# Minibinder design against Prochlorococcus ribosome-binding factor A

Target sequence: MPNNYRLAKVSSLLKKEITLILQNDLENDLIRDHFVNISKIDLSGDLQHCKIYITSTAEEKVRKEIVENLNTAKSSIRHSLGKRIEMRRVPEIIFKDDVVLDKGLSVLKLLDELKNKNQNNNVEEKDAKS

Starting binder, 85 residues: QSSSRRARRRLLRRMGNILEDLRRLLTSAVENFAEEEEEAEEEEGDEEDAEFYEQMKENYKEKLKEVEEGLEMLREMLKELDEDQ

A model of the two together, with the target as the first chain:
């Protein structure tokens, strides 16, 4: 399983270096203002294609704009990545939205609704019967 | 009754796993901005960056607190489900 070990090692390196590029080398207010982080990287077995999953605190519309801006800048990001790592060929990259925040906020909202519904059930149950 | 309780338990655990994923993301973000804040404080003239990173850290901490409260609520709901036997 040497390819799996190498794949994991390269993926970890790419995640670290791309994170630093996003935090330090890009002058983009959308990225900085919305706390863009990499949640995971999906690197192909031949090390030529890298999917980068992005999370942020932004709402859905702004998250789509963040991903679009990152993909517009992917050649510049790939160039900076090439200066930071010693790989024979830097993989092609593409940014995607990771919905971890949306799922978590949806769960929190559901829990809040359940809490409020238990308090309101006594009132609504009474009103529904009238 | 037993079937409905098992299904509800599975749902609550799935919601917990989703919140745990979010907790890990927020915890990492807090640590990342705390490191950036410390580095900015060590360099003279970077006070605006340090304040920015401090504000970002605090924003993530607030969201983390909300997630942790949600996890506690789920833990209580699971406990109540087990006690109704």
């Amino acid at each position: 399983m040497p390819n799996n070990y190498r794949l994991a090692k390269v993926s970890s390196l790419l995640k670290k270096e791309i994170t630093l590029i996003l935090q330090n080398d890009l002058e983009n207010d959308l990225i900085r203002d919305h706390f863009v982080n990499i949640s995971k990287i999906d690197l192909s077995g031949d090390l030529q294609h890298c999917k980068i999953y992005i999370t942020s605190t932004a709402e859905e519309k702004v998250r789509k704009e963040i991903v679009e801006n990152l993909n517009t800048a992917k050649s510049s990001i790939r160039h900076s990545l090439g200066k930071r790592i010693e790989m024979r060929r830097v993989p092609e990259i593409i940014f995607k939205d990771d919905v971890v925040l949306d799922k978590g906020l949806s769960v929190l909202k559901l829990l809040d609704e359940l809490k409020n519904k238990n308090q309101n059930n006594n009132v609504e149950e009474k009103d529904a019967k009238s | 009754q037993s079937s409905s309780r098992r299904a509800r338990r599975r749902l609550l655990r799935r919601m917990g796993n989703i919140l745990e994923d979010l907790r890990r993301l927020l915890t990492s973000a807090v640590e990342n901005f705390a490191e950036e804040e410390e580095e900015a404080e060590e360099e003279e003239g970077d006070e605006e960056d340090a304040e920015f990173y401090e504000q970002m850290k605090e924003n993530y901490k607030e969201k983390l607190k909300e997630v942790e409260e949600g996890l506690e609520m789920l833990r209580e709901m699971l406990k109540e489900l087990d006690e109704d036997q």

The site combined a largely hydrophobic helical face of the target, from V100 to K115, with a neighboring patch around F35, T55 and T57. Binder helix 1 laid M15, I18, L19 and L22 along that face. Binder helix 2 met the patch through M56, N59 and Y60, and target L111 through M73 and L74. All structures and binding outcomes here were predicted, with no experiment behind them.

Variant 1. The predicted affinity of M56T+M73Q came out ahead of the starting binder's. On helix 2, the smaller T56 kept methionine's contact with target F35. Q73 stayed against target L111 and hydrogen-bonded to its backbone, but left K115. Binder F52 also reached target F35, and binder N59 gained a hydrogen bond to target T57. The added polar contacts may have helped, though neither replacement could be credited alone. This became the working design.

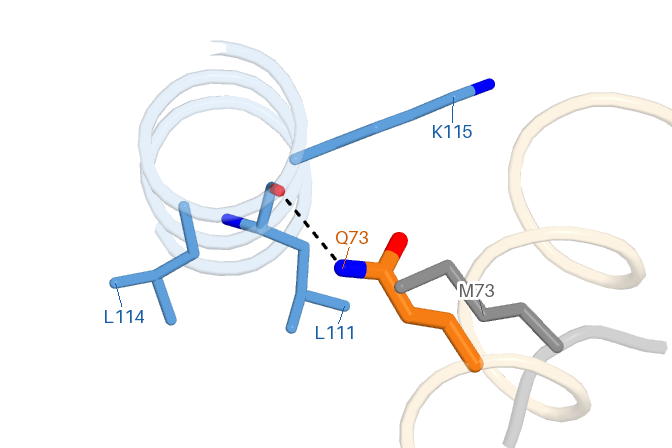
M73Q beside target L111, L114 and K115, with the old side chain in gray, the new one in orange and target residues in blue. These views use one predicted model apiece and draw its polar contacts as dashes; only those that persist from model to model count as bonds in the text.

Variant 2. For I18K+Y60I, the predicted binding outlook was strongly negative. No reliable complex emerged. Binder I18 had rested on target K103 and V107, where lysine would bring like charges together. Isoleucine could not reproduce the hydrogen bonds from binder Y60 to target T55 and the F35 backbone. Either change may have been responsible.

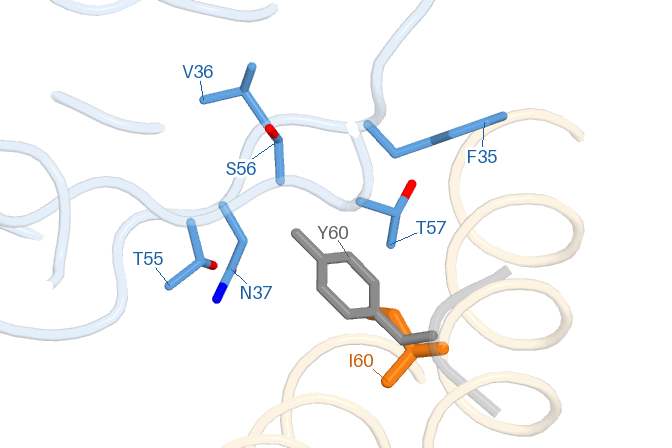
Y60I, overlaid on the earlier pose, with target F35, N37, T55 and T57.

Variant 3. With T56M+Q73D, the modelled interaction was undermined. M56 still touched target F35, while D73 traded its L111 contacts for a salt bridge to target K115. The binder shifted, and its N59 lost the bond to target T57. An exposed charge pair apparently did not make up for these losses.

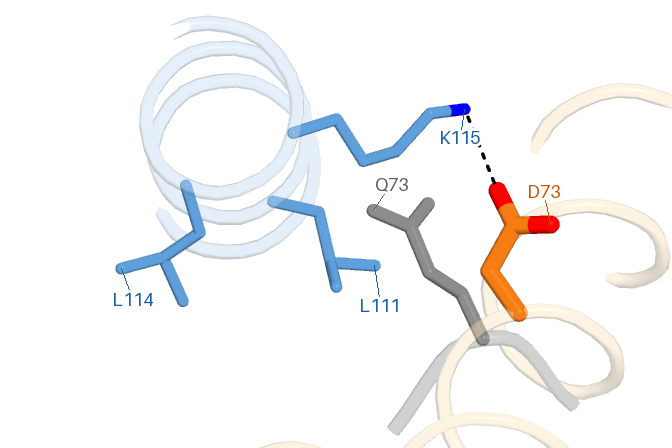
Q73D with target L111, L114 and K115.

Variant 4. Predicted affinity after I18Y+N59W stood below that of the working design. Y18 kept isoleucine's partners, but W59 lost asparagine's hydrogen bond to target T57 and its contact with F35. The binder moved, taking its F52 and T56 off target F35, which suggested that tryptophan fitted this patch poorly.

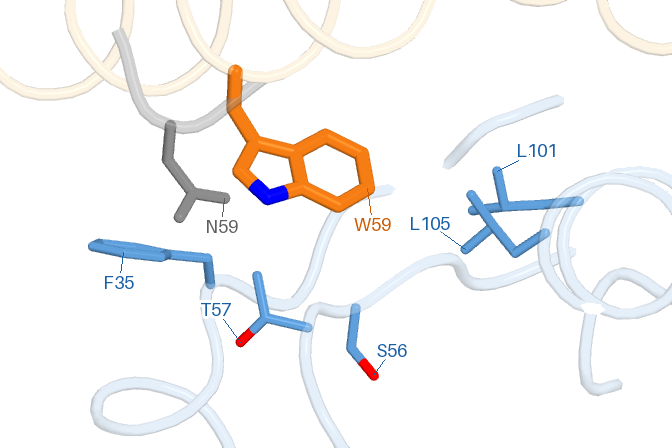
N59W with target F35, S56 and T57.

Variant 5. The computed affinity of F33Q+Y60F came out behind the working design's. At helix 1 position 33, a hydrogen bond replaced ring packing against target N37. F60 lay against target N37 and T57 but, lacking a hydroxyl, made none of tyrosine's hydrogen bonds, a plausible source of the decline.

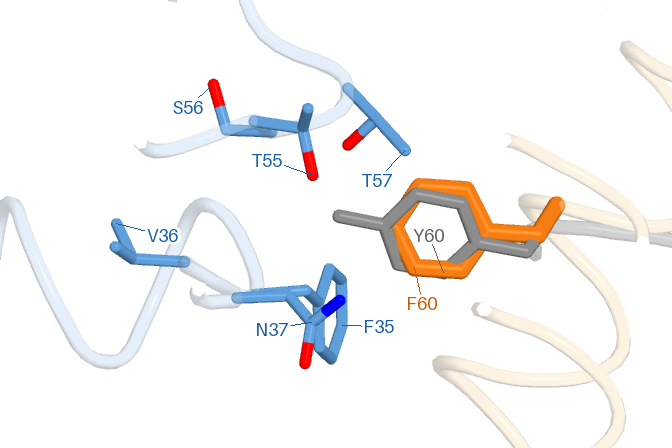
Y60F with target F35, N37, T55 and T57.

Variant 6. For T56M+G70W, the expected binding outlook was sharply negative. The complex could not be placed with confidence. Binder G70, on helix 2, had only grazed target L108 and L111, and there may have been no room for an indole ring. M56 had allowed a pose before, making G70W the likelier cause.

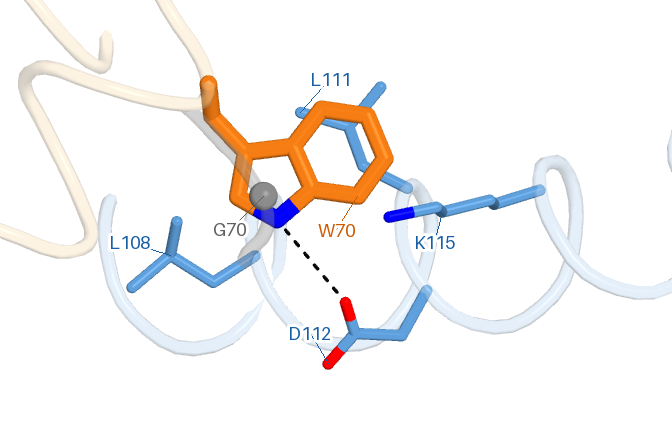
G70W with target L108, L111, D112 and K115.

Variant 7. With A29Y+M77W, the predicted interaction was weakened. Both positions had been marginal to the interface. Y29 now hydrogen-bonded to target S39 and D98, and W77 spread over target L111, L114, K115 and N118. However, the binder shifted and its F52, T56 and N59 all left target F35, so the peripheral gains may have cost packing elsewhere.

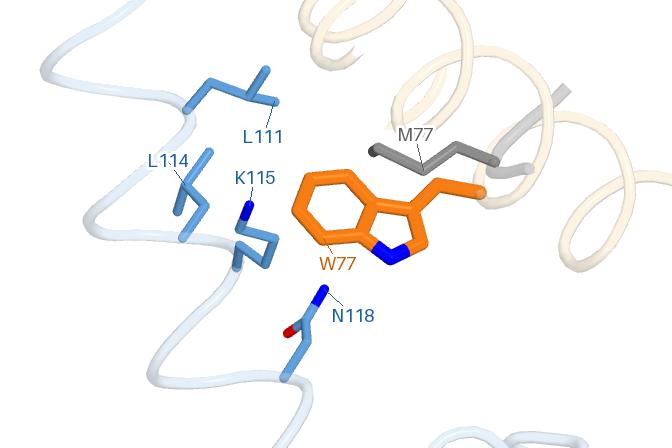
M77W with target L111, L114, K115 and N118.

Variant 8. Predicted affinity after Y60H+K63S stood about level with that of the working design. H60 exchanged tyrosine's hydrogen bonds for one to target T57, while the short S63 lost lysine's packing on target T57 and L105. In the shifted pose, binder L25 and S28 reached target F35, perhaps compensating. The pair was not carried forward.

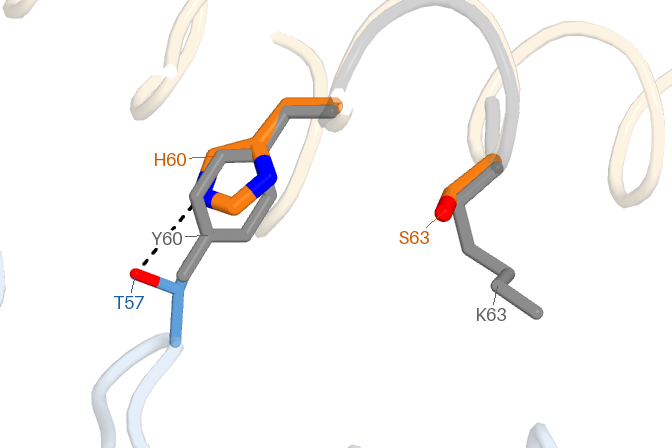
Y60H+K63S near target T57, with the old binder overlaid on the new pose.

Variant 9. The modelled affinity of L19Y+F33M came out far behind the working design's. No dependable pose was found. Binder L19 had fitted against target G104, V107 and L108. A glycine lets a partner helix approach closely, so tyrosine was probably too large there, although removing the F33 ring from target N37 could have contributed.

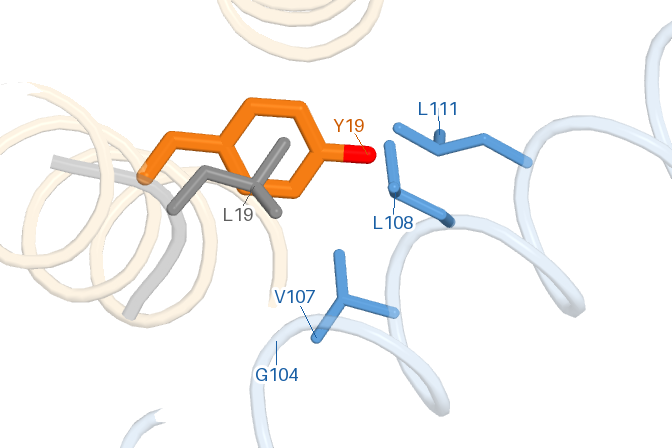
L19Y, overlaid on the earlier pose, with target G104, V107, L108 and L111.

Variant 10. For Y53H+Q73Y, the predicted binding outlook was positive. On helix 2, H53 gave up tyrosine's hydrogen bond to target Q23 and only brushed it. Y73 left target L111 to pack on K115 and hydrogen-bond to N118. A ring suits lysine's aliphatic stem, and a hydroxyl suits an amide, though Y73's share of the gain was not isolated. Both replacements joined T56 in the working design.

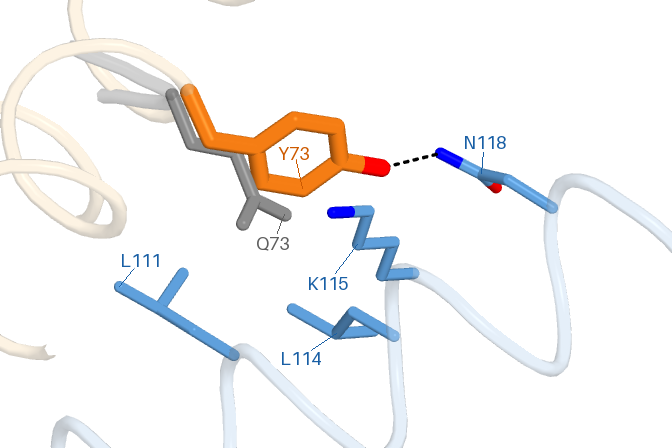
Q73Y with target L111, L114, K115 and N118.

Variant 11. With E37H+T56D, the computed interaction was severely undermined. Binder position 37 made no lasting contact before or after. D56 still met target F35, but binder N59 and K63 lost target T57. A carboxylate beside an aromatic face may have unsettled the patch.

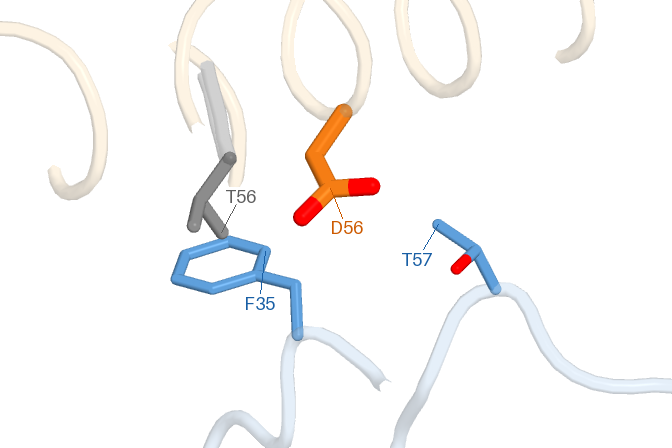
T56D with target F35 and T57.

Variant 12. Predicted affinity after F33E+E44D stood far below that of the working design. E33 abandoned target N37 for a salt bridge to target K15, while binder loop position 44 remained out of contact. The pose shifted, pulling binder T56 and N59 off target F35 and breaking the bond to T57. Again, a new charge pair came with losses at this patch.

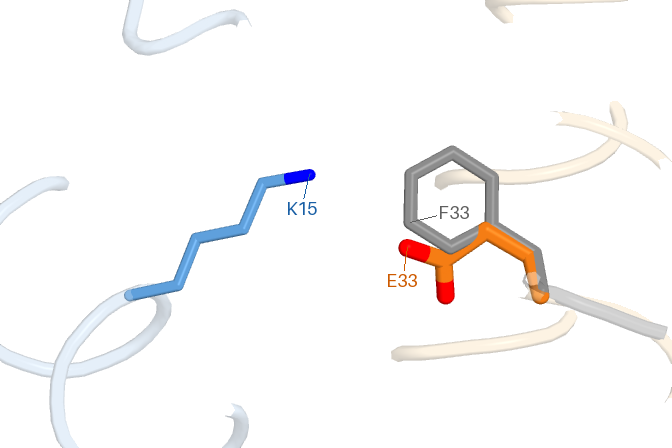
F33E near target K15, with the old binder overlaid on the new pose.

Variant 13. The expected affinity of A29S+T56D came out far behind the working design's. S29 lost alanine's faint contact with target N37. D56 stayed on target F35, but binder N59 left that residue, Y60 lost its bond to the F35 backbone, and F33 left target N37. A second steep decline with D56 strengthened the suspicion against aspartate here.

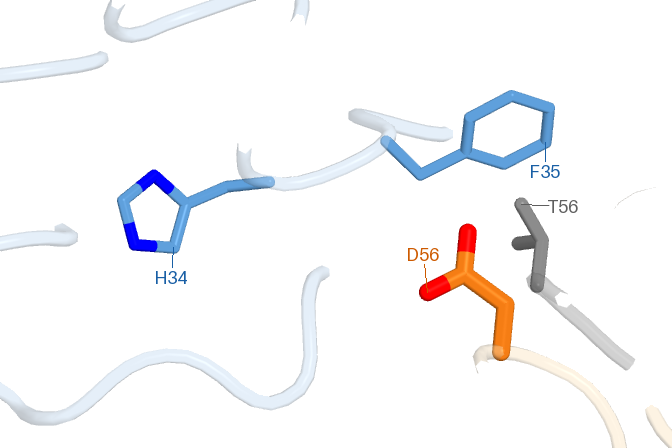
T56D with target H34 and F35.

Variant 14. For D49S+L74R, the modelled binding outlook was strongly negative. S49 lost only a glancing contact with target N24. R74 lost leucine's packing on target L111, and binder Y60 dropped a hydrogen bond to target T55. Placing a charge opposite a hydrophobic side chain seemed the larger liability.

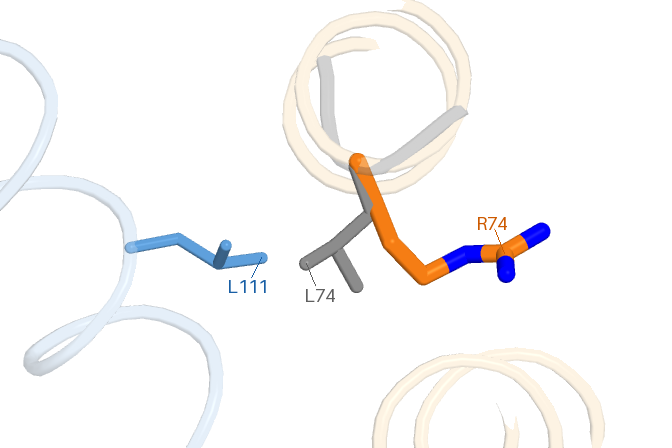
L74R with target L111.

Variant 15. With Y60F+K63Q, the predicted interaction was greatly weakened. F60 kept only its packing on target T57, and Q63 left T57 and scarcely reached target L105. Binder T56 and N59 also left target F35. Unlike histidine in variant 8, phenylalanine offered no substitute hydrogen bond, which may explain the difference.

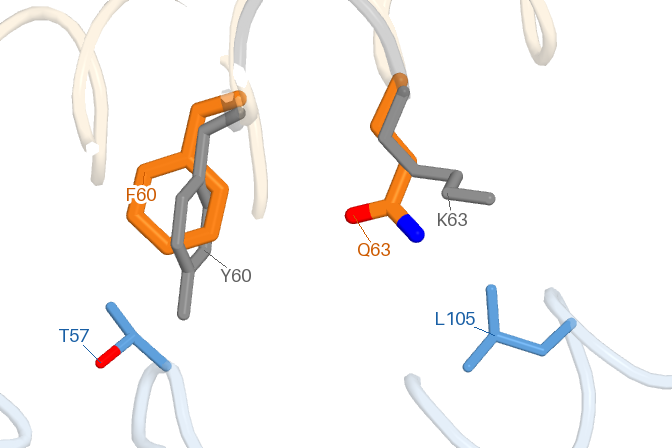
Y60F+K63Q near target T57 and L105, with the old binder overlaid on the new pose.

Variant 16. Computed affinity after I18W+N59P stood below that of the working design. W18 added target V100 to isoleucine's partners, but binder L19 lost target G104. P59 kept target F35 and lost T57. Proline could not supply asparagine's hydrogen bond and may also have distorted helix 2.

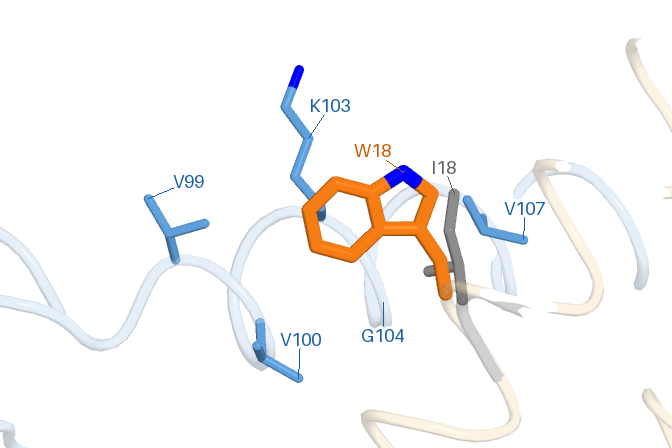
I18W with target V100, K103, G104 and V107.

Variant 17. The predicted affinity of L22H+F52A came out far behind the working design's. No credible pose remained. Binder L22 had sat against target L101 and G104, a close nonpolar setting probably unsuited to histidine. F52A also removed the ring that had rested on target Q23.

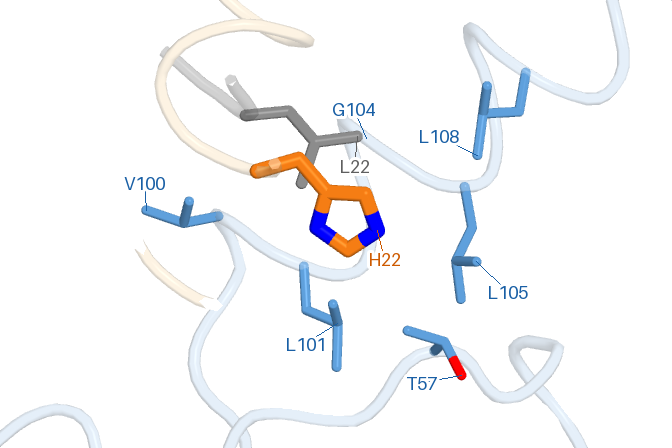
L22H with target V100, L101, G104 and L105.

The best design overall was variant 10, carrying Y53H+M56T+M73Y relative to the start. Its predicted binding was far better than the starting binder's, and its interface was modelled with confidence.

Final binder: QSSSRRARRRLLRRMGNILEDLRRLLTSAVENFAEEEEEAEEEEGDEEDAEFHEQTKENYKEKLKEVEEGLEYLREMLKELDEDQ

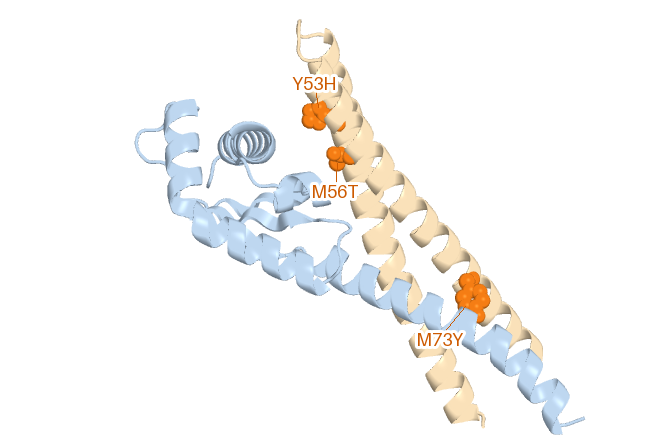
The final complex, with the target in pale blue, the binder in pale orange and side chains that differ from the start as orange spheres.

The predictions favored keeping aliphatic side chains at binder positions 15, 18, 19, 22, 25 and 74 along the target's V100 to L111 face, with glycine at 70. At the target's F35, T55 and T57 patch, they favored a small, neutral T56, hydrogen bonding from N59 and Y60, and packing from K63, although H60 with S63 came out even. The best design also kept binder F33 on target N37 and F52 on target Q23, and used Y73 to reach target K115 and N118.

Because replacements were tested in pairs, the cautions were inferences. The predictions argued against bulky rings at binder 19 and 70, polar or charged groups at 18, 22 and 74, aspartate at 56 and phenylalanine at 60. They also disfavored new salt bridges or peripheral contacts that came at the expense of target F35 and T57.